The target is a HicB family antitoxin of a type II toxin-antitoxin system from Fructilactobacillus.

Target sequence: MAEKILVYPVILKQEAHDVFVTIPDIDGGYTQGDNVEDAIRMAQDAMGNLLEDVDGKDYPQASNPNDLKLQDDENLVYVAINIDDFKRRYSKTVRTNVTIPKALKEKAKQEHINLSRVLTDALYEVMR

Starting minibinder sequence: NDYPRMSAERSLRFLKKAEEFFEKGEIEIVEGMLFSAEKNYKRYFPDEPNPEVEEGIKRVRELLAKQ

Predicted complex (target, then binder):
């Protein structure tokens, strides 16, 4: 179905061990990633967390990139988020118990996989 | 799915970065990093309490309260 896609300019600054993220049009729009790809994903997460409670007509206007001043060590990218999909994935949650194979649970823990998020994503996919 | 992998370790790194920005006087950035660390922790790990993350959150809040 039709969903709301928000797009904002995002400033990436490469640092010694990570990439710092600034989202100038969103108050509190700061995050970081391990590299450029991770930083873009973290920007999407920050946009979702900061905008999920904003009424649809009150979303901040995206700046024109030409009005943003970049330092020599900064790059600008556009980052898009499906805000409706974000809200569905992180709406009010309830506790539920599930049983999964022990080896799978141990591997998921070793890989730092969020079981609740994986379950939620899988349920949304099945119900499409 | 393009959503980032979250972990308690990531929240701890955000809290450490927040403290560094506090030392530089960048209070708005500190508030943003604290928000992200706390939101990501509660949203992604609601059933897995982590004492290190909780202590880090408390520490950054105490810094902000003293400013």
């Amino acid at each position: 179905m039709a969903e709301k896609i928000l797009v904002y300019p995002v400033i990436l600054k490469q640092e010694a061990h990570d990439v710092f993220v600034t989202i100038p049009d969103i108050d509190g729009g700061y995050t970081q990633g391990d590299n450029v790809e991770d930083a873009i994903r973290m920007a999407q997460d920050a946009m979702g967390n900061l905008l999920e409670d904003v009424d649809g007509k009150d979303y901040p206007q995206a700046s024109n990139p030409n009005d943003l001043k970049l330092q020599d060590d900064e790059n600008l990218v556009y980052v898009a988020i499906n805000i409706d999909d974000f809200k569905r994935r992180y709406s009010k949650t309830v506790r539920t118990n599930v049983t999964i194979p022990k080896a799978l649970k141990e591997k998921a823990k070793q890989e730092h996989i969020n079981l609740s998020r994986v379950l939620t994503d899988a349920l949304y996919e099945v119900m499409r | 799915n393009d959503y980032p992998r979250m972990s308690a370790e990531r929240s701890l790194r955000f809290l450490k970065k927040a403290e560094e920005f506090f030392e530089k006087g960048e209070i708005e950035i500190v508030e943003g990093m604290l928000f992200s660390a706390e939101k990501n922790y509660k949203r992604y790990f609601p059933d897995e309490p982590n004492p290190e993350v909780e202590e880090g959150i408390k520490r950054v809040r105490e810094l902000l309260a003293k400013q």

All structures and binding outcomes here are computed predictions, and none has been measured.

The binder's R13 forms a salt bridge with target D34, while its S36 grazes target Y30. Are R13K and S36L together a help, a hindrance, or neither for predicted binding?

Result: A help, the prediction says, and this variant becomes the template, the best design so far and the base for further edits. K13 keeps the salt bridge, and L36 rests against target A46 and L50. The added hydrophobic contact may contribute, but the two edits cannot be judged separately.

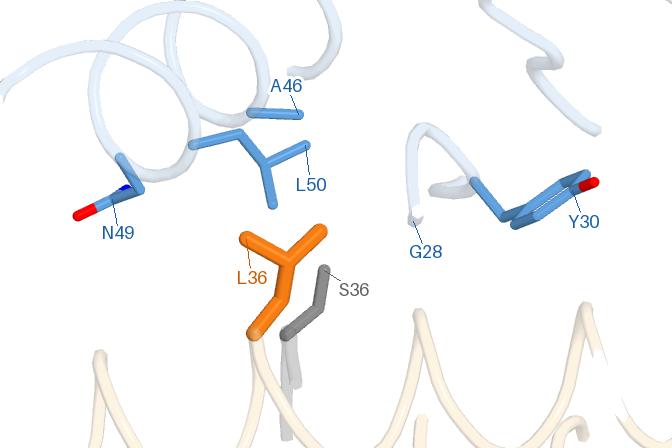
S36L beside target Y30, A46 and L50, with the old side chain gray, the new one orange and target residues blue. These views use one predicted model apiece and draw its polar contacts as dashes; a bond that most other predictions lack is treated as absent in the text.

Binder E20 has no lasting target contact, and L36 lies against target A46 and L50. With E20R and L36S, is the modelled binding tighter or looser than the template's?

Result: Tighter, as modelled, and both edits are carried forward. R20 finds no steady partner, while the restored serine hydrogen-bonds to the backbone of target Y30. Arginine might suit the largely acidic site from a distance, but these paired edits do not settle whether serine or leucine is preferable at 36.

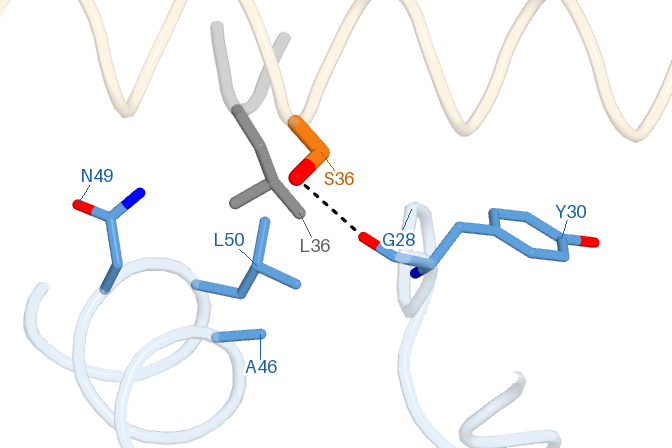
L36S near target Y30, A46 and L50.

Binder I29 leans on target Y30, whose backbone bonds to binder S36. Suppose I29M and S36N are introduced. What happens to binding?

Result: It is predicted to weaken, so the template stays. M29 reaches target F20 as well as Y30, and N36 keeps the hydrogen bond. However, the binder shifts and its F14 leaves target Y30, suggesting that the longer side chains fit only at a cost elsewhere.

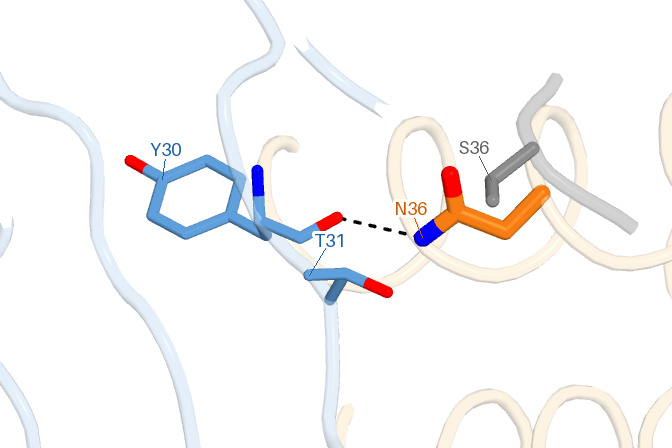
S36N near target Y30 and T31, with the old binder overlaid on the new pose.

Binder M33 sits against target F20 and Y30. Binder K39 touches target N49 and L50, bonds to the N49 backbone and pairs with D53. Does the M33Y, K39L variant bind less well than the template, as well, or better?

Result: Far less well, by prediction, and it is dropped. The binder cannot be placed reliably, so its new contacts are unknown. A rigid ring may fit poorly where methionine could flex, and leucine cannot supply lysine's polar bonds.

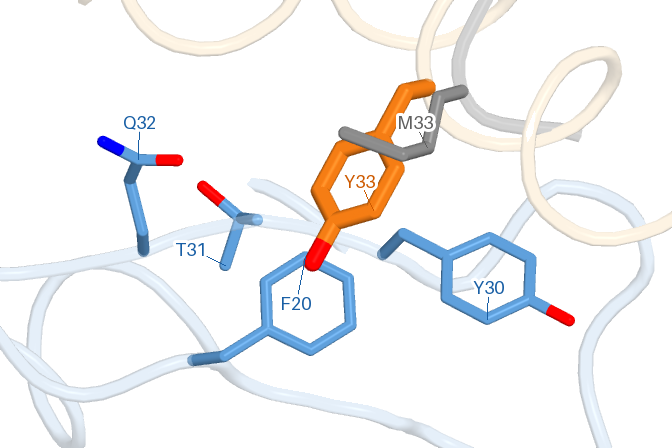
M33Y overlaid on the earlier pose, near target F20, Y30, T31 and Q32.

Binder G32 brushes target G28 and Y30, one helical turn from the binder's S36 and its bond to that tyrosine's backbone. What is your verdict on G32E with S36Y: help, hindrance, or neither?

Result: A major hindrance to predicted binding, so neither edit is kept. No dependable arrangement of the complex emerges. The binder's second helix runs close to the target here, and there is probably too little room for this bulky pair.

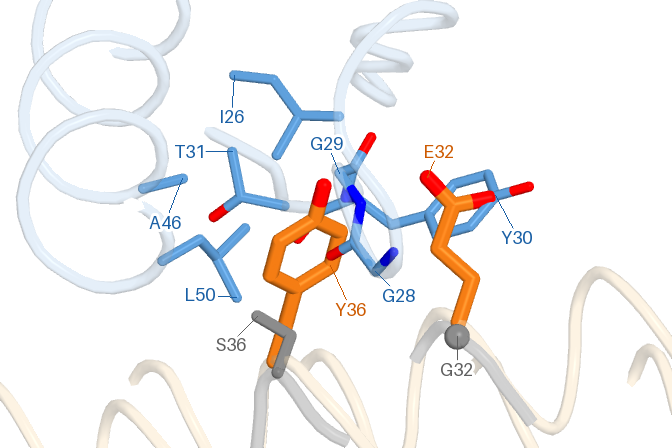
S36Y and G32E overlaid on the earlier pose, near target G28, Y30, A46 and L50.

Binder N40 lightly touches target D45 and N49, and binder Y44 hydrogen-bonds to that same D45. Would you expect the N40W, Y44K variant to bind more tightly or more loosely?

Result: Neither; it is predicted to bind about as well, and the template is unchanged. W40 only skims target N49, and K44 has no stable contact. The tyrosine's hydrogen bond seems dispensable, at least in this combination.

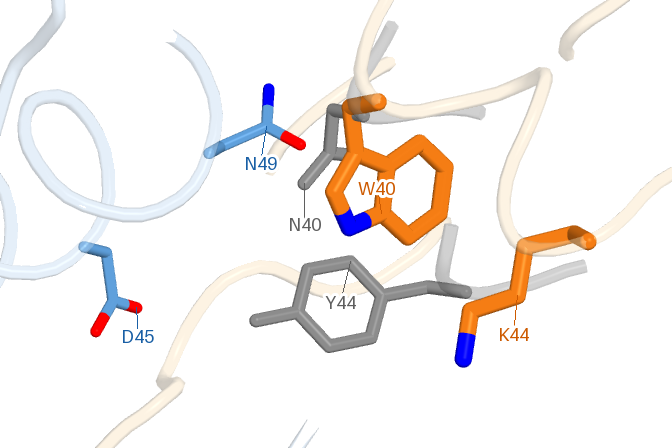
N40W and Y44K with target D45 and N49.

Binder F14 lies across target Y30, T31 and Q32, while binder K39 engages target N49, L50 and D53. If F14L and K39R are introduced, what becomes of binding?

Result: It is expected to weaken sharply, and the edits are discarded. L14 reaches only target T31. R39 adds a salt bridge to target E52 but leaves L50, and binder S36 loses its hydrogen bond. Leucine probably cannot cover the surface the ring did, though arginine may share the blame.

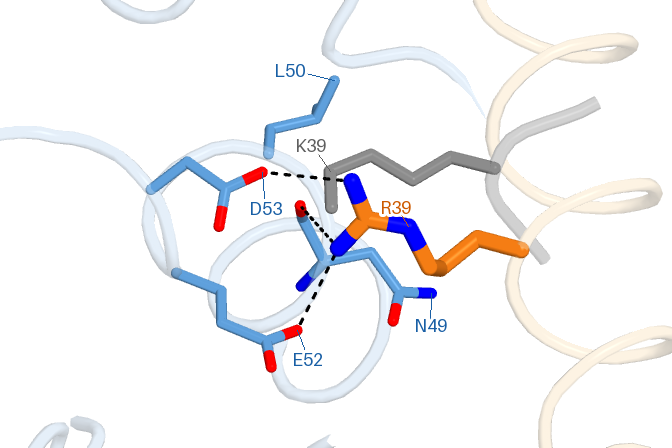
K39R among target N49, L50, E52 and D53.

Binder R10 pairs with target D38 and rests on M42, and binder F21 meets target F20. Does the R10A, F21L variant bind less well, just as well, or better?

Result: Much less well in the prediction, so the template stands. A10 merely brushes target Q32, and L21 holds no steady contact. Losing a salt bridge and an aromatic contact along the binder's first helix plausibly explains the drop, in unknown shares.

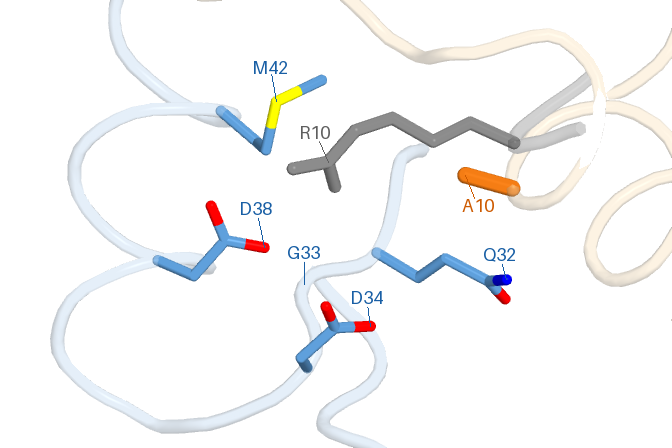
R10A near target Q32, D34, D38 and M42.

P4, in the binder's opening loop, nestles against target R41 and M42, while binder F21 touches target F20. Do P4L and F21M help, hinder, or do neither?

Result: They hinder predicted binding and are left behind. Neither new residue keeps a lasting contact, the binder moves, and its Y3 loses target Q44, F86 and Y90. Proline's rigidity may position the loop, and methionine, like leucine, seems a poor substitute for the ring at 21.

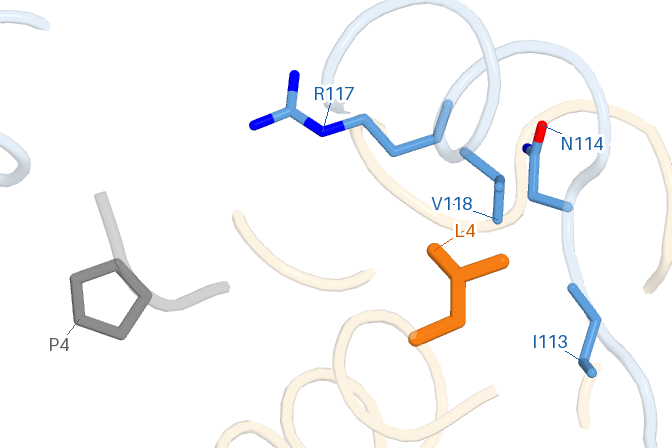
P4L with target I113, N114, R117 and V118, the old binder overlaid on the new pose.

Binder M6 touches target M42. Binder R43 lies against target N49, F86 and Y90, pairs with E52 and bonds to the Y90 backbone. Does the M6I, R43T variant hold the target more tightly or more loosely?

Result: More loosely, as computed, and the template is retained. Both positions lose their steady contacts. The shorter, branched side chains probably lack the reach, and threonine has no charge to offer target E52.

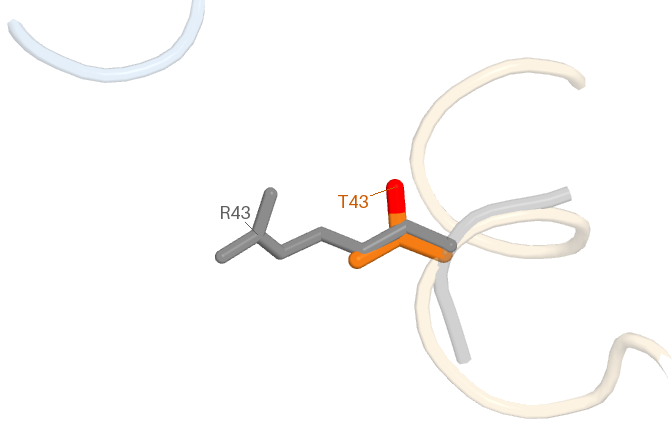
R43T with the old binder overlaid on the new pose and no target residue near enough to draw.

Binder K17 forms salt bridges with target E15 and D18 and touches F20 and Q32, while binder I29 meets target Y30. Suppose K17G and I29M are made. How does binding respond?

Result: Predicted binding falls steeply, and neither edit survives. The binder repositions, with G17 just grazing target Q32 and M29 touching target F20 and Y30. Glycine gives up both salt bridges and may loosen the helix, although I29M, present in an earlier setback, could also contribute.

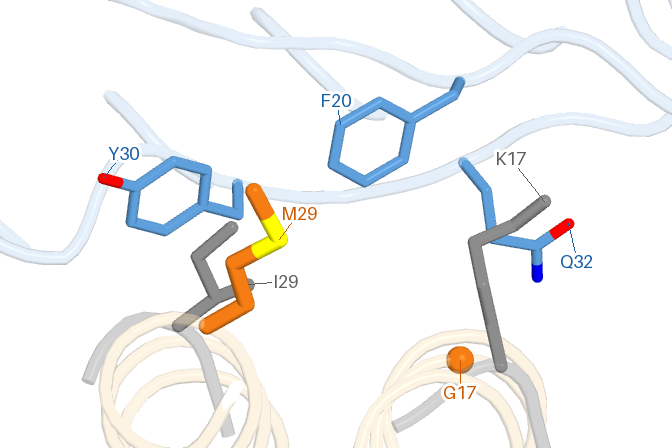
K17G and I29M near target F20, Y30 and Q32, with the old binder overlaid on the new pose.

Binder G32 makes faint contact with target G28 and Y30, and E48, in a binder loop, pairs with target R95. Does the G32L, E48D variant bind less well than the template, equally well, or better?

Result: Far less well, according to the prediction, so it is set aside. Its placement is too uncertain to read contacts from. Both variants that enlarge position 32 end this way, which suggests crowding, though neither isolates that edit.

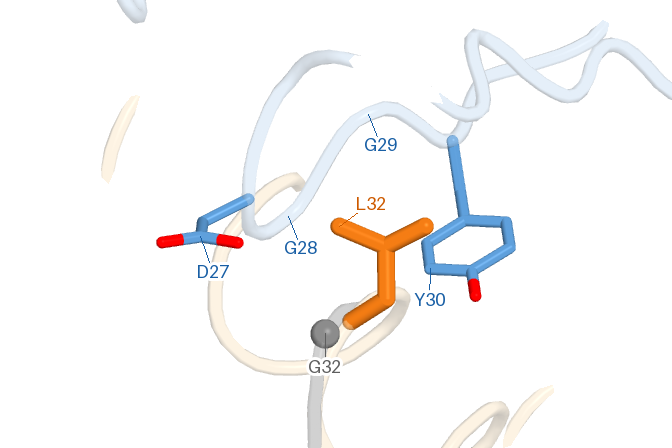
G32L overlaid on the earlier pose, beside target D27, G28, G29 and Y30.

Binder R10 engages target D38 and M42, whereas binder K13 now only skims target Q32. How would you judge R10N with K13N: help, hindrance, or neither?

Result: A hindrance to modelled binding, and the template holds. N10 hydrogen-bonds to target Q32 and D34, and N13 brushes target D18 and Q32. These neutral bonds apparently do not make up for two positive charges removed near an acidic patch.

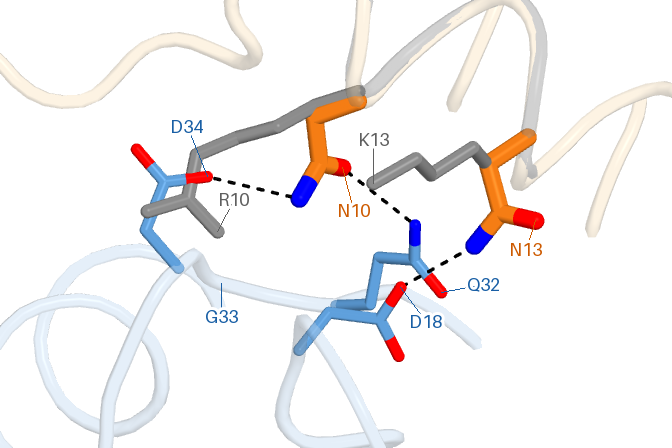
R10N and K13N near target D18, Q32 and D34, with the old binder overlaid on the new pose.

Binder N1 grazes target R89 and Y90, and binder I29 rests on target Y30. Do N1F and I29R make binding tighter or looser?

Result: Much looser, by prediction, so both are dropped. F1 hardly reaches target Q44. R29 still meets target Y30, but the binder shifts and its F14 loses target Y30 and T31. That disturbed packing may be the cost, and either edit could cause it.

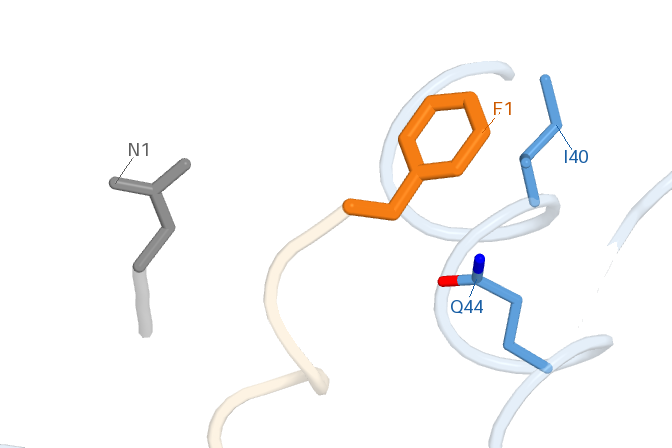
N1F near target I40 and Q44, with the old binder overlaid on the new pose.

Binder N40 brushes target D45 and N49, and binder D47 brushes target V94 and R95. Suppose N40Y and D47E are introduced. What does binding do?

Result: It is expected to weaken, leaving the template in place. Y40 settles against target A46 and N49 and bonds to the A46 backbone, while E47 has no steady partner. The contacts do not explain the decline.

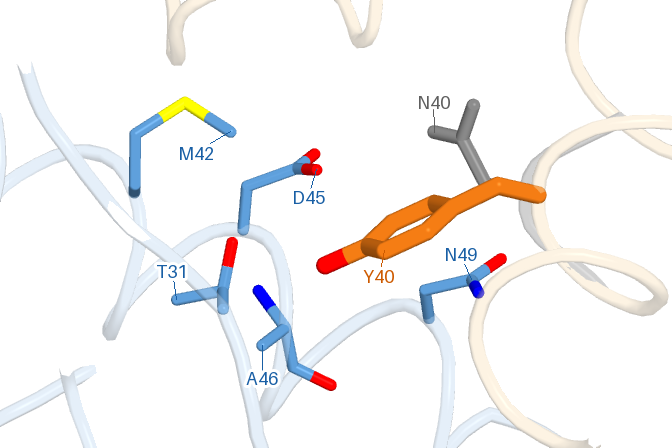
N40Y among target M42, D45, A46 and N49.

Binder K39 touches target N49 and L50, bonds to the N49 backbone and pairs with D53. A65, on the binder's third helix, has no lasting contact. Does the K39R, A65K variant bind less well, as well, or better?

Result: Far less well, as modelled, and it is not kept. R39 pairs with target E52 and D53 but loses L50 and the backbone bond, while K65 gains no steady contact. Both K39R variants lose target L50 and fare badly, hinting that lysine's shape matters alongside its charge.

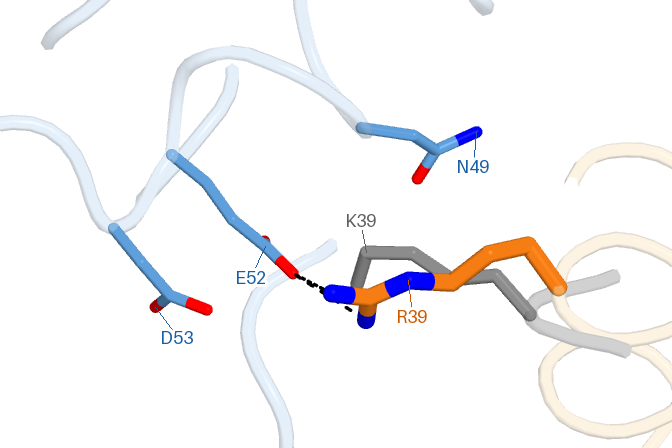
K39R near target N49, E52 and D53, with the old binder overlaid on the new pose.

Binder F35 leans on target L50, and P46, in a binder loop, just reaches target T93. Are F35L and P46A a help, a hindrance, or neither?

Result: A help to predicted binding, and this variant becomes the template. L35 sits against target G28, and A46 has no steady contact. Binder R10 gains a salt bridge to target D34, and binder K17 a hydrogen bond to target Q32. A smaller side chain or a freer loop may let the binder settle better.

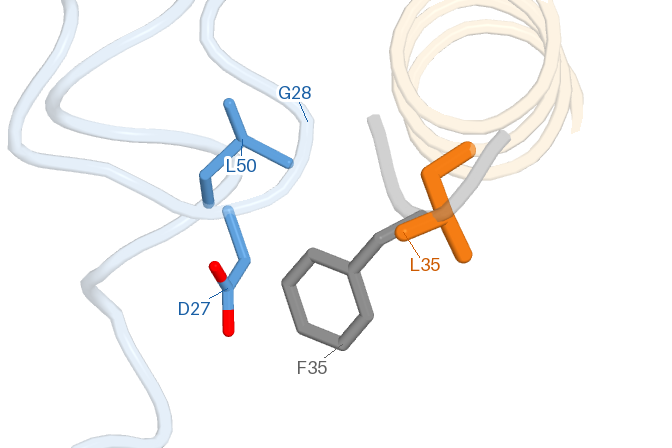
F35L near target D27, G28 and L50.

The best design overall carries R13K, E20R, F35L and P46A. It is predicted to bind far better than the starting design, with a confidently modelled interface.

Final sequence: NDYPRMSAERSLKFLKKAERFFEKGEIEIVEGMLLSAEKNYKRYFADEPNPEVEEGIKRVRELLAKQ

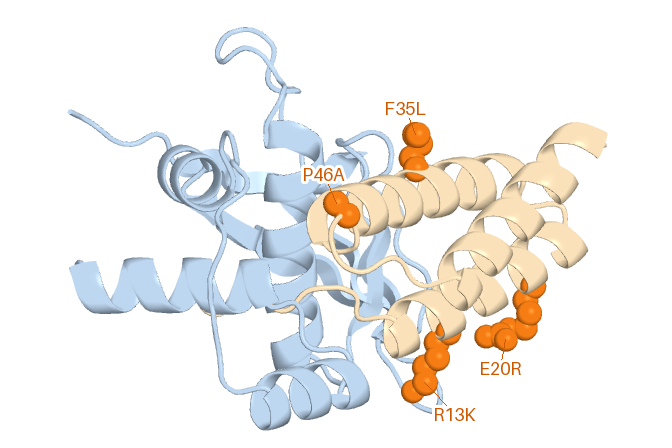
The final complex, with the target pale blue, the binder pale orange and side chains that differ from the start as orange spheres.

The predictions favor a binder with a hydrophobic center flanked by positive charges, though paired edits make each position's role an inference. In the center, they favor aromatic F14 and F21 with aliphatic I29 and M33, covering target F20 and the stretch from Y30 to Q32. Around it, they favor long basic side chains: R10 for target D34 and D38, K17 for target E15 and D18, and K39 and R43 for the target's E52 and D53 patch. The binder's P4 and M6 hold its opening loop against target M42.

Where the binder's second helix approaches the target, the predictions favor glycine at 32 and accept leucine at 35 and serine or leucine at 36. They discourage enlarging 32, putting tyrosine at 33 or 36, removing the rings at 14 and 21, shortening the basic side chains, or swapping K39 for arginine. Extra bulk at 40 brings no predicted gain in either pairing, even when it adds contacts.